# Substitutions in a nanobody against a NIPSNAP family protein

The target was a NIPSNAP family containing protein from an Acidimicrobiia bacterium.

Target sequence: MTAQLRIYDIEEGKLEEFARLVSDHVIPPRLQYGFEIVGTWTIPANNQYCWIVSYEGPLSWEEAVERYYNSPERRNIAFDPDKYITKADLRQLEPI

Starting nanobody, numbered sequentially along the chain: QVQLQESGGGLVQAGGSLRLSCAASGGLSDLAVIAWFRQAPGKAREFAAGINTITGRIDYEDSVKGRFTISRDNAKNTMYLQMNSLKPEDTAVYYCAAETTISRARGIRLQKYDYWGKGTQVTVSS

In silico complex, binder last:
Amino acid sequence: MTAQLRIYDIEEGKLEEFARLVSDHVIPPRLQYGFEIVGTWTIPANNQYCWIVSYEGPLSWEEAVERYYNSPERRNIAFDPDKYITKADLRQLEPI
Amino acid sequence: QVQLQESGGGLVQAGGSLRLSCAASGGLSDLAVIAWFRQAPGKAREFAAGINTITGRIDYEDSVKGRFTISRDNAKNTMYLQMNSLKPEDTAVYYCAAETTISRARGIRLQKYDYWGKGTQVTVSS
């Protein structure tokens, strides 16, 4: 199982809107392309959105990511993430 | 721990094309930003092109806009720089660089890049 922690700082005043956009437009295509969503959180004190995505399907993580980012669903996403995400930090997760 | 290795450099005549590759051991999908820098003899290293892997935003240095194209293939853990209409001024060592964090305020070109390749020479003759 491969899992990745994603921590985003969000444009001021946009945290709840961003969380809704992710739920509506990002999570369904992630699931469609074989990813699992371990969880989603906001950290309101920091104006941050945090989520953990994992994969345990027949492809490698890299192949699954490639298929997702080249998919019509991701390429035609109904909002521009760059208007919301002011900082992003990616962390590979190791199981205990 | 990401290791970057460039390939595809060489000698080409002005007006020609080259494609550079940057292989990222440990995976491209773990990087928030990946970029090409170049360093001409006697000059400071300068940004050429880069991509925010999370949002898809791409930035190019003005002197290469319209001639260079950055792209990636996550399945192969490789970033590419397609260089067309090459000029003698493009002669430089080209470096791949990357980082796991990106800040929009700094933009792609001013990120703190902690991971660097050893570079590949591109020489454009008249």
């Amino acid at each position: 199982m491969t899992a990745q922690l994603r921590i985003y700082d969000i444009e001021e005043g946009k945290l709840e809107e961003f969380a809704r956009l992710v739920s509506d437009h990002v999570i369904p295509p992630r699931l469609q392309y074989g990813f699992e969503i371990v969880g989603t959180w906001t950290i309101p004190a920091n104006n941050q959105y945090c989520w953990i995505v994992s994969y345990e399907g027949p492809l490698s993580w890299e192949e699954a990511v490639e298929r997702y980012y080249n998919s019509p669903e991701r390429r035609n996403i109904a909002f521009d993430p760059d208007k919301y995400i002011t900082k992003a930090d990616l962390r590979q997760l190791e199981p205990i | 721990q990401v290791q970057l290795q460039e390939s595809g450099g060489g000698l080409v005549q002005a007006g020609g094309s080259l494609r550079l590759s940057c292989a990222a051991s440990g995976g491209l999908s773990d990087l928030a930003v990946i970029a090409w820098f170049r360093q001409a003899p006697g000059k400071a290293r300068e940004f050429a092109a880069g991509i925010n892997t999370i949002t898809g935003r791409i930035d190019y240095e003005d002197s290469v806009k319209g001639r260079f194209t950055i792209s990636r293939d996550n399945a192969k853990n490789t970033m590419y720089l397609q260089m067309n209409s090459l000029k003698p001024e493009d002669t430089a060592v080209y470096y791949c660089a990357a980082e796991t964090t990106i800040s929009r305020a700094r933009g792609i070109r001013l990120q703190k890049y902690d991971y660097w390749g050893k570079g590949t020479q591109v020489t454009v003759s008249s």

Every structure and binding outcome described here came from computational prediction, and none was measured.

Round 1. With D30N in the nanobody's CDR1, predicted affinity rose. The aspartate had hydrogen-bonded to target Q4, and the asparagine kept that bond while also reaching target Q92. An amide can both donate and accept hydrogen bonds, which probably suited these glutamines. This variant became the working design.

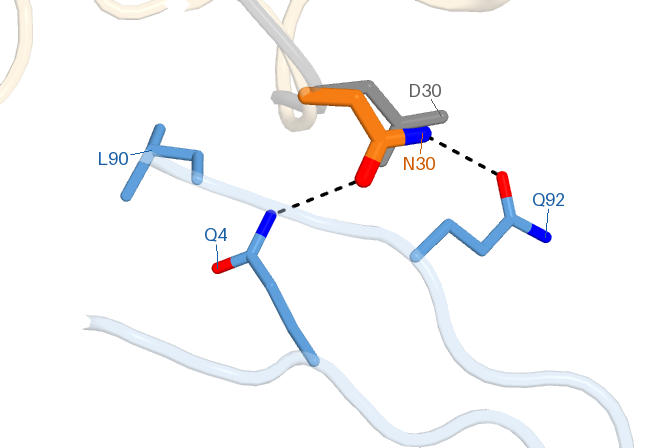
D30N beside target Q4, L90 and Q92, with the old side chain gray, the new one orange and target residues blue. Here and below, any dashes link polar atoms that lie close in one sampled model; the text counts only contacts that most of the models share.

Round 2. S29A in CDR1 and S103F in CDR3 were together predicted to be neutral. The alanine gave up a hydrogen bond to target W61 but still touched Q4 and V65, while the phenylalanine settled against target K87. A loss and a gain may have cancelled, or neither mattered much. The pair was not kept.

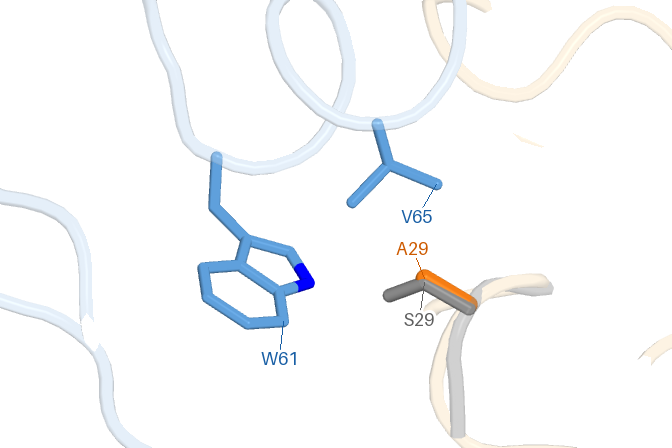
S29A with target W61 and V65.

Round 3. G26Y, in CDR1, left predicted binding essentially unchanged and was set aside. The glycine had only grazed target Q92, and the much larger tyrosine did no more.

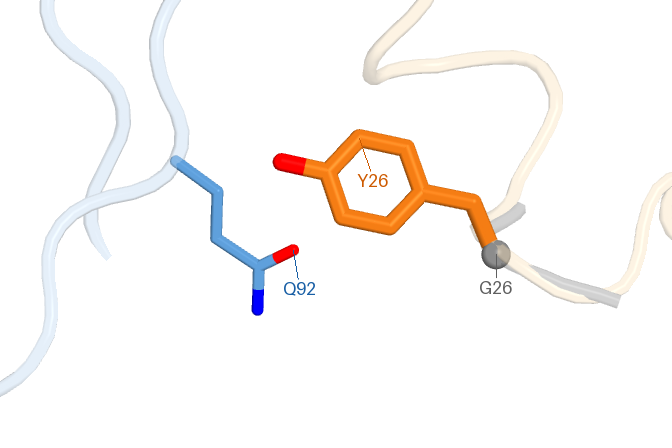
G26Y with target Q92.

Round 4. Combining I54M in CDR2 with I102L in CDR3 made predicted affinity fall sharply. The methionine retained the isoleucine's contacts with target Y8, R74 and L90 and added A88, and the leucine preserved a backbone bond to A88. However, nanobody T55 lost its packing on target P81 and D82, and nanobody N74 its packing on V65. Either new shape may have disturbed how the nanobody sat, and both were dropped.

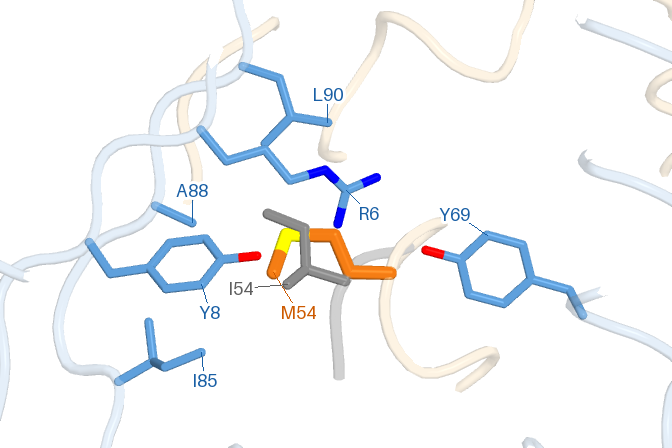
I54M among target R6, Y8, Y69, I85, A88 and L90.

Round 5. The CDR3 substitutions S103G and R104S were predicted to be strongly deleterious and were discarded. The arginine had formed a salt bridge with target E11 and hydrogen bonds to the backbone of D82 and K83. The short serine kept only the contacts with T86, and nanobody N30 also lost its bond to Q92. Removing the long, positive side chain was a likely cause, although the glycine, still hardly touching the target, could have loosened the loop.

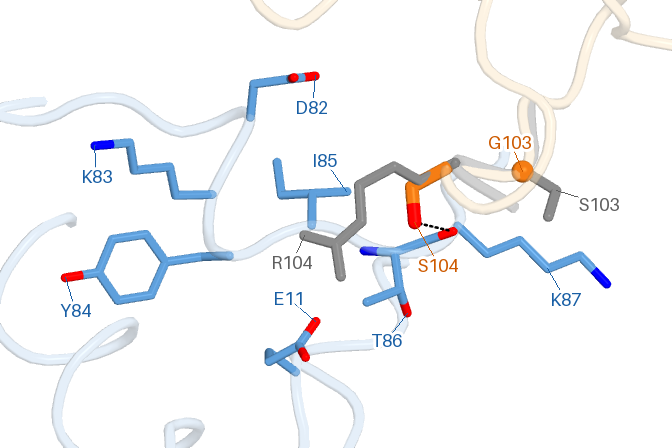
R104S and S103G with target E11, D82, K83, T86 and K87.

Round 6. Predicted binding was greatly reduced by A32E in CDR1. The alanine had rested against target L90, whereas the variant could not be placed on the target with confidence. A larger, charged group presumably fitted poorly against that leucine, so the alanine stayed.

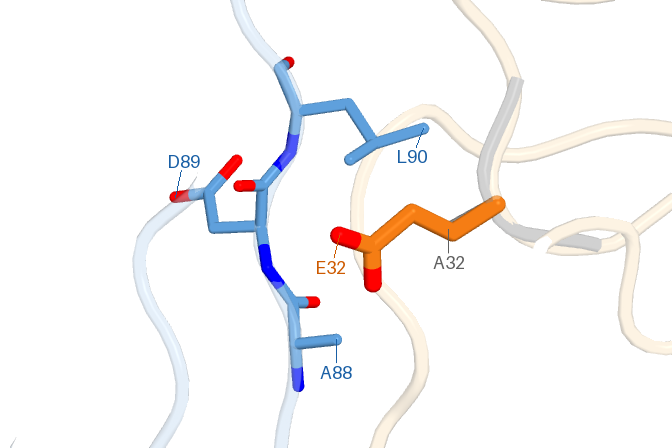
A32E laid onto the earlier design's pose, near target A88, D89 and L90.

Round 7. T100H and I102V, both in CDR3, were predicted to be beneficial. These positions paired backbone to backbone with target L90 and A88, before and after the change. The histidine added a hydrogen bond to the L90 backbone and lay against R91, while the valine added nothing. The ring's contacts offered a plausible explanation, but the two effects were not separated. Both entered the working design.

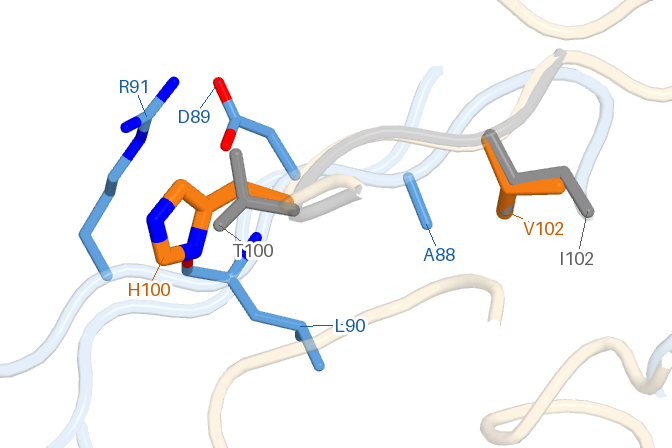
T100H and I102V along target A88, D89, L90 and R91.

Round 8. Predicted affinity fell with L31V in CDR1, and the leucine was retained. Both residues merely brushed target L90, so the contacts did not explain the result.

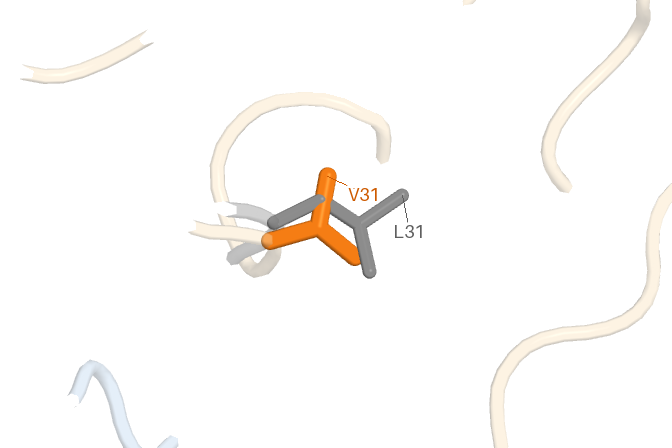
L31V, with no target residue close enough to be drawn.

Round 9. Pairing T101V with R104K in CDR3 reduced predicted binding. The valine packed on target K87 and D89, where the threonine had made little contact in the working design. The lysine reproduced the arginine's interactions, including the E11 salt bridge, and nanobody T55 gained a hydrogen bond to D82. The contacts gave no clear reason for the decline, though a nonpolar valine may have been ill suited to charged neighbors. The pair was dropped.

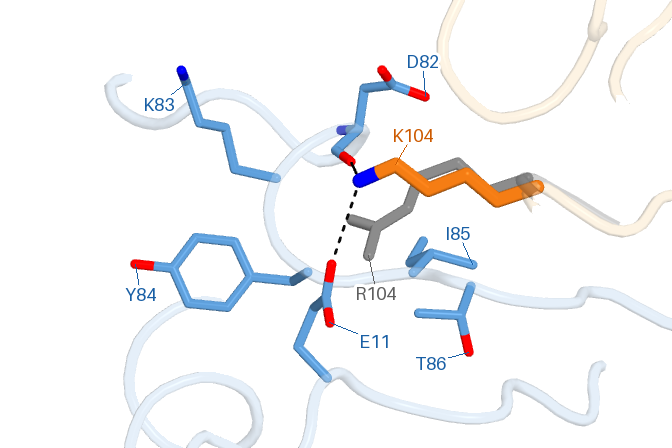
R104K with target E11, D82, K83 and T86.

Round 10. S29L in CDR1 with R104W in CDR3 brought a steep fall in predicted affinity. The leucine traded the hydrogen bond to target W61 for packing on W61 and E62. The tryptophan spread over target I85 through A88 and hydrogen-bonded to D82, but the E11 salt bridge was gone. Nanobody T55 and framework N74 also lost contacts, suggesting that the added bulk shifted the fit. Neither substitution was kept.

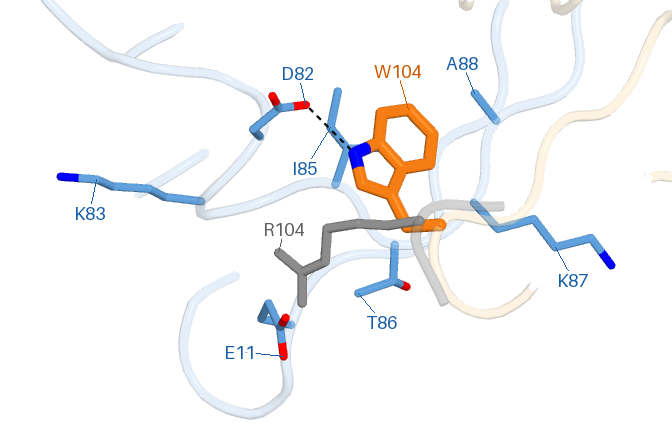
R104W with target E11, D82, I85, T86, K87 and A88.

Round 11. S103N in CDR3 was predicted to be neutral and was not carried forward. Like the serine, the asparagine scarcely touched target T86 and K87. Nanobody V102 gained packing on A88, without evident benefit.

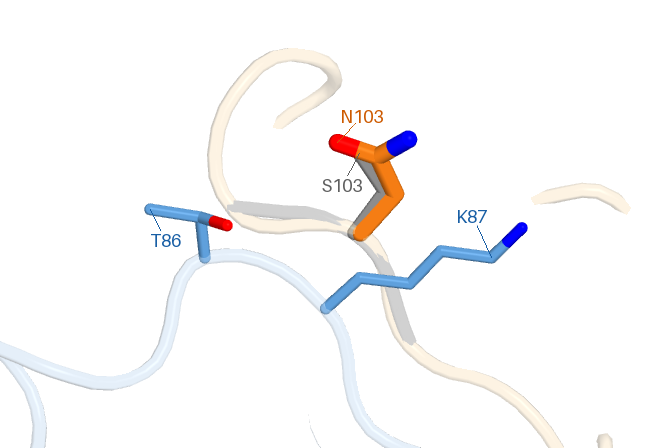
S103N beside target T86 and K87.

Round 12. When N30H in CDR1 was combined with V102A in CDR3, predicted binding was much reduced. The histidine still lay against target Q92 but lacked the asparagine's hydrogen bonds to Q4 and Q92. The alanine kept the backbone bond to A88, and framework A75 lost contact with target E66. The missing hydrogen bonds may have mattered, as may alanine's weaker preference for an extended backbone. Both were rejected.

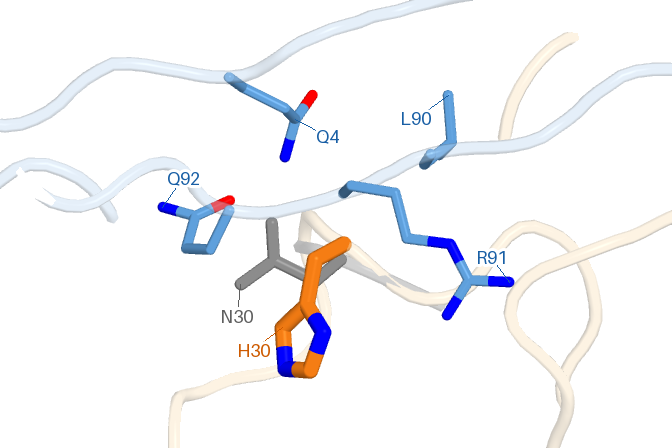
N30H with target Q4, L90, R91 and Q92.

Round 13. With E99D and R104K in CDR3, predicted affinity rose. Neither acid at position 99 made a lasting target contact. The lysine formed its salt bridge with target D82, where the arginine had used E11, and kept the T86 contacts. Nanobody T55 gained a hydrogen bond to D82, V102 packed on A88 and S103 on K87. Because R104K had also appeared in the unfavorable pair of round 9, the gain could not be credited to lysine alone, and D99 may have helped by reshaping the loop. Both joined the working design.

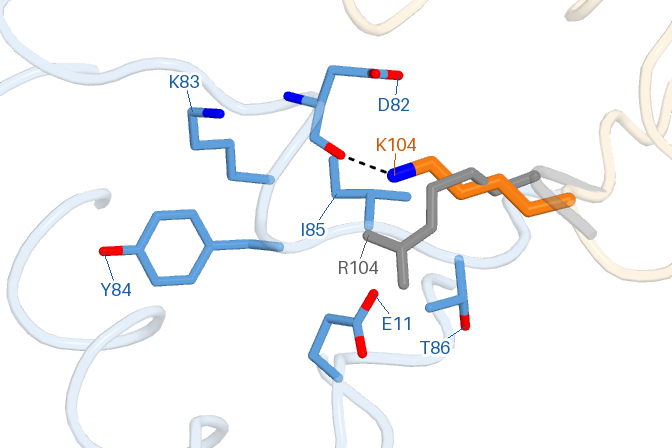
R104K among target E11, D82, K83, I85 and T86.

Round 14. A32S in CDR1 and N52D in CDR2 were jointly predicted to be deleterious. The serine lost the alanine's packing on target L90. The aspartate put a negative charge close to target D82, which the asparagine had hardly touched, and nanobody T55 lost its hydrogen bond there. Poorer packing and charge repulsion could each have contributed, and the pair was discarded.

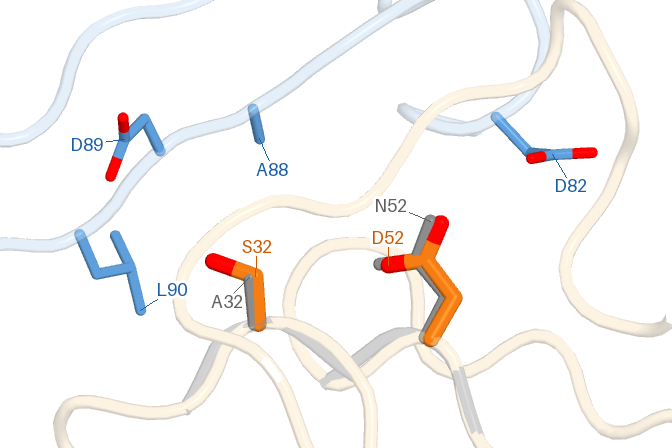
A32S and N52D with target D82, A88, D89 and L90.

Round 15. A32W in CDR1 lowered predicted affinity drastically. In place of the alanine's contact with target L90, there was no reliable binding arrangement at all. Since both a charged and an aromatic replacement had done this, lack of room seemed the likeliest reason. The alanine remained.

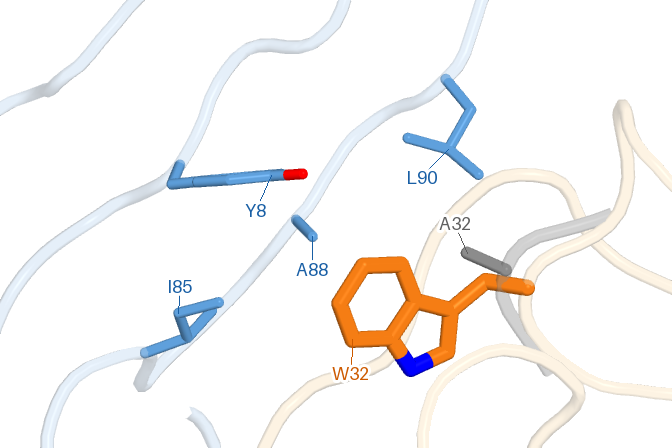
A32W with target Y8, I85, A88 and L90.

Round 16. Predicted binding was reduced by K104F in CDR3, so the lysine stayed. The ring packed on target D82, I85, T86 and K87 but could supply neither the salt bridge nor the hydrogen bond to the D82 backbone. Nanobody T55 also lost contact with D82, and I54 with Y8. Made alone, this substitution suggested that a positive charge served better here than a broad nonpolar surface.

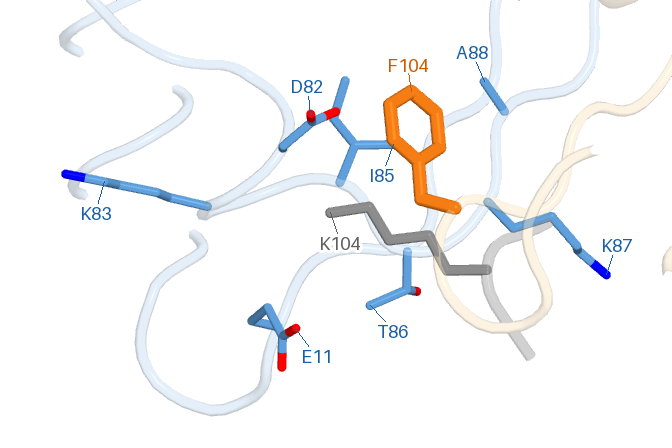
K104F with target E11, D82, I85, T86 and K87.

Round 17. For N30M in CDR1 with R57L in CDR2, predicted affinity fell. The methionine touched target Q92 without the hydrogen bonds to Q4 and Q92, and the leucine gave up the arginine's salt bridge and packing with target D82. Either loss of polar contact could have been responsible, and neither change was kept.

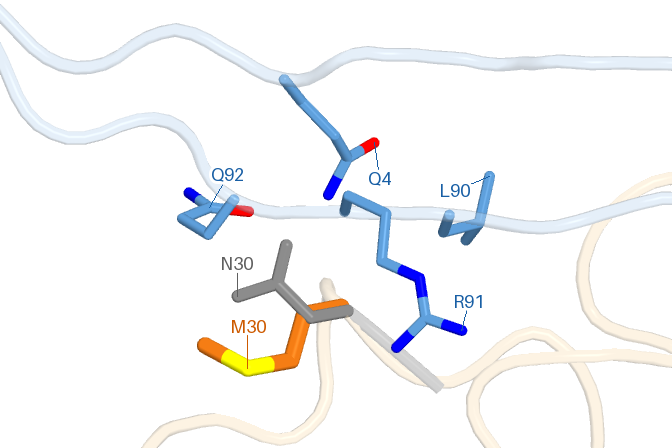
N30M with target Q4, L90, R91 and Q92.

Round 18. H100W and T101S in CDR3 left predicted binding about the same. The tryptophan preserved the backbone pairing with target L90 and the packing on R91, and also touched D89. The serine exchanged packing on K87 for hydrogen bonds to D89 and the A88 backbone. These positions appeared to allow alternatives, but the working design stood.

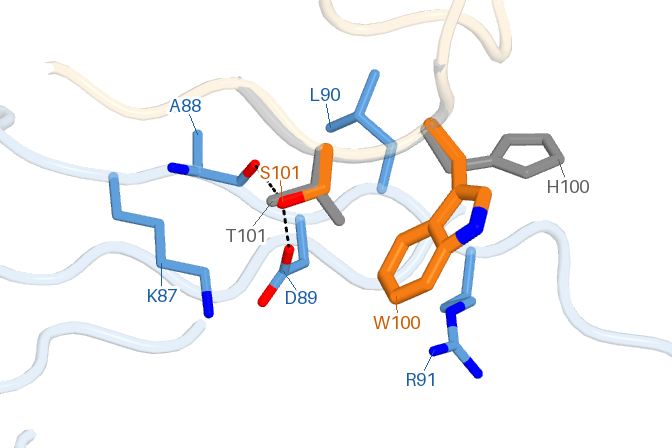
H100W and T101S along target K87, A88, D89, L90 and R91.

The best design overall was the one from round 13, carrying D30N, E99D, T100H, I102V and R104K. Its interface was modelled with confidence, and its predicted binding was far better than that of the starting nanobody.

Final sequence: QVQLQESGGGLVQAGGSLRLSCAASGGLSNLAVIAWFRQAPGKAREFAAGINTITGRIDYEDSVKGRFTISRDNAKNTMYLQMNSLKPEDTAVYYCAADHTVSKARGIRLQKYDYWGKGTQVTVSS

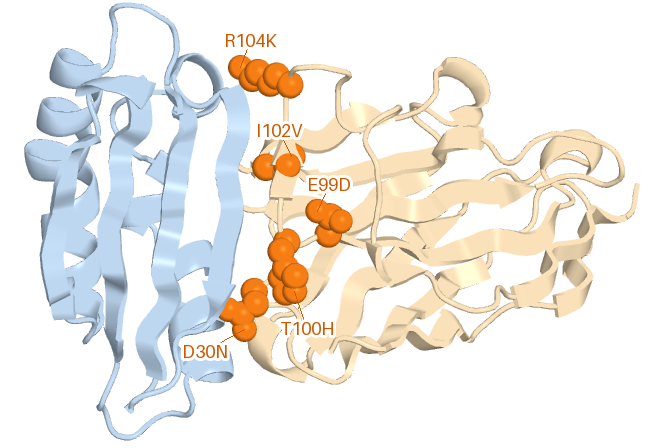
The whole final complex, with the target pale blue, the nanobody pale orange and side chains that differ from the start as orange spheres.

The predictions favored a binder whose CDR3 ran along the target's strand, pairing the backbones of positions 100, 102 and 104 with target L90, A88 and T86. The best design had a ring at 100 against target R91, a β-branched residue at 102 and a long, positive side chain at 104 within reach of target D82 or E11. Nanobody T55 and R57 also engaged D82.

Elsewhere on the nanobody, the predictions favored asparagine at 30 for target Q4 and Q92, leucine at 31 and a small alanine at 32 against target L90. I54 supplied nonpolar packing on target Y8, A88 and L90, while S29 and framework N74 and A75 met the target helix bearing W61 through E66. Positions 26 and 103 tolerated larger residues without predicted gain.

The clearest things to avoid were bulk at 32 and loss of the positive charge at 104. On the weaker evidence of paired substitutions, the predictions also disfavored giving up the hydrogen bonds at 30, reshaping the side chain at 54 and placing an acid near target D82.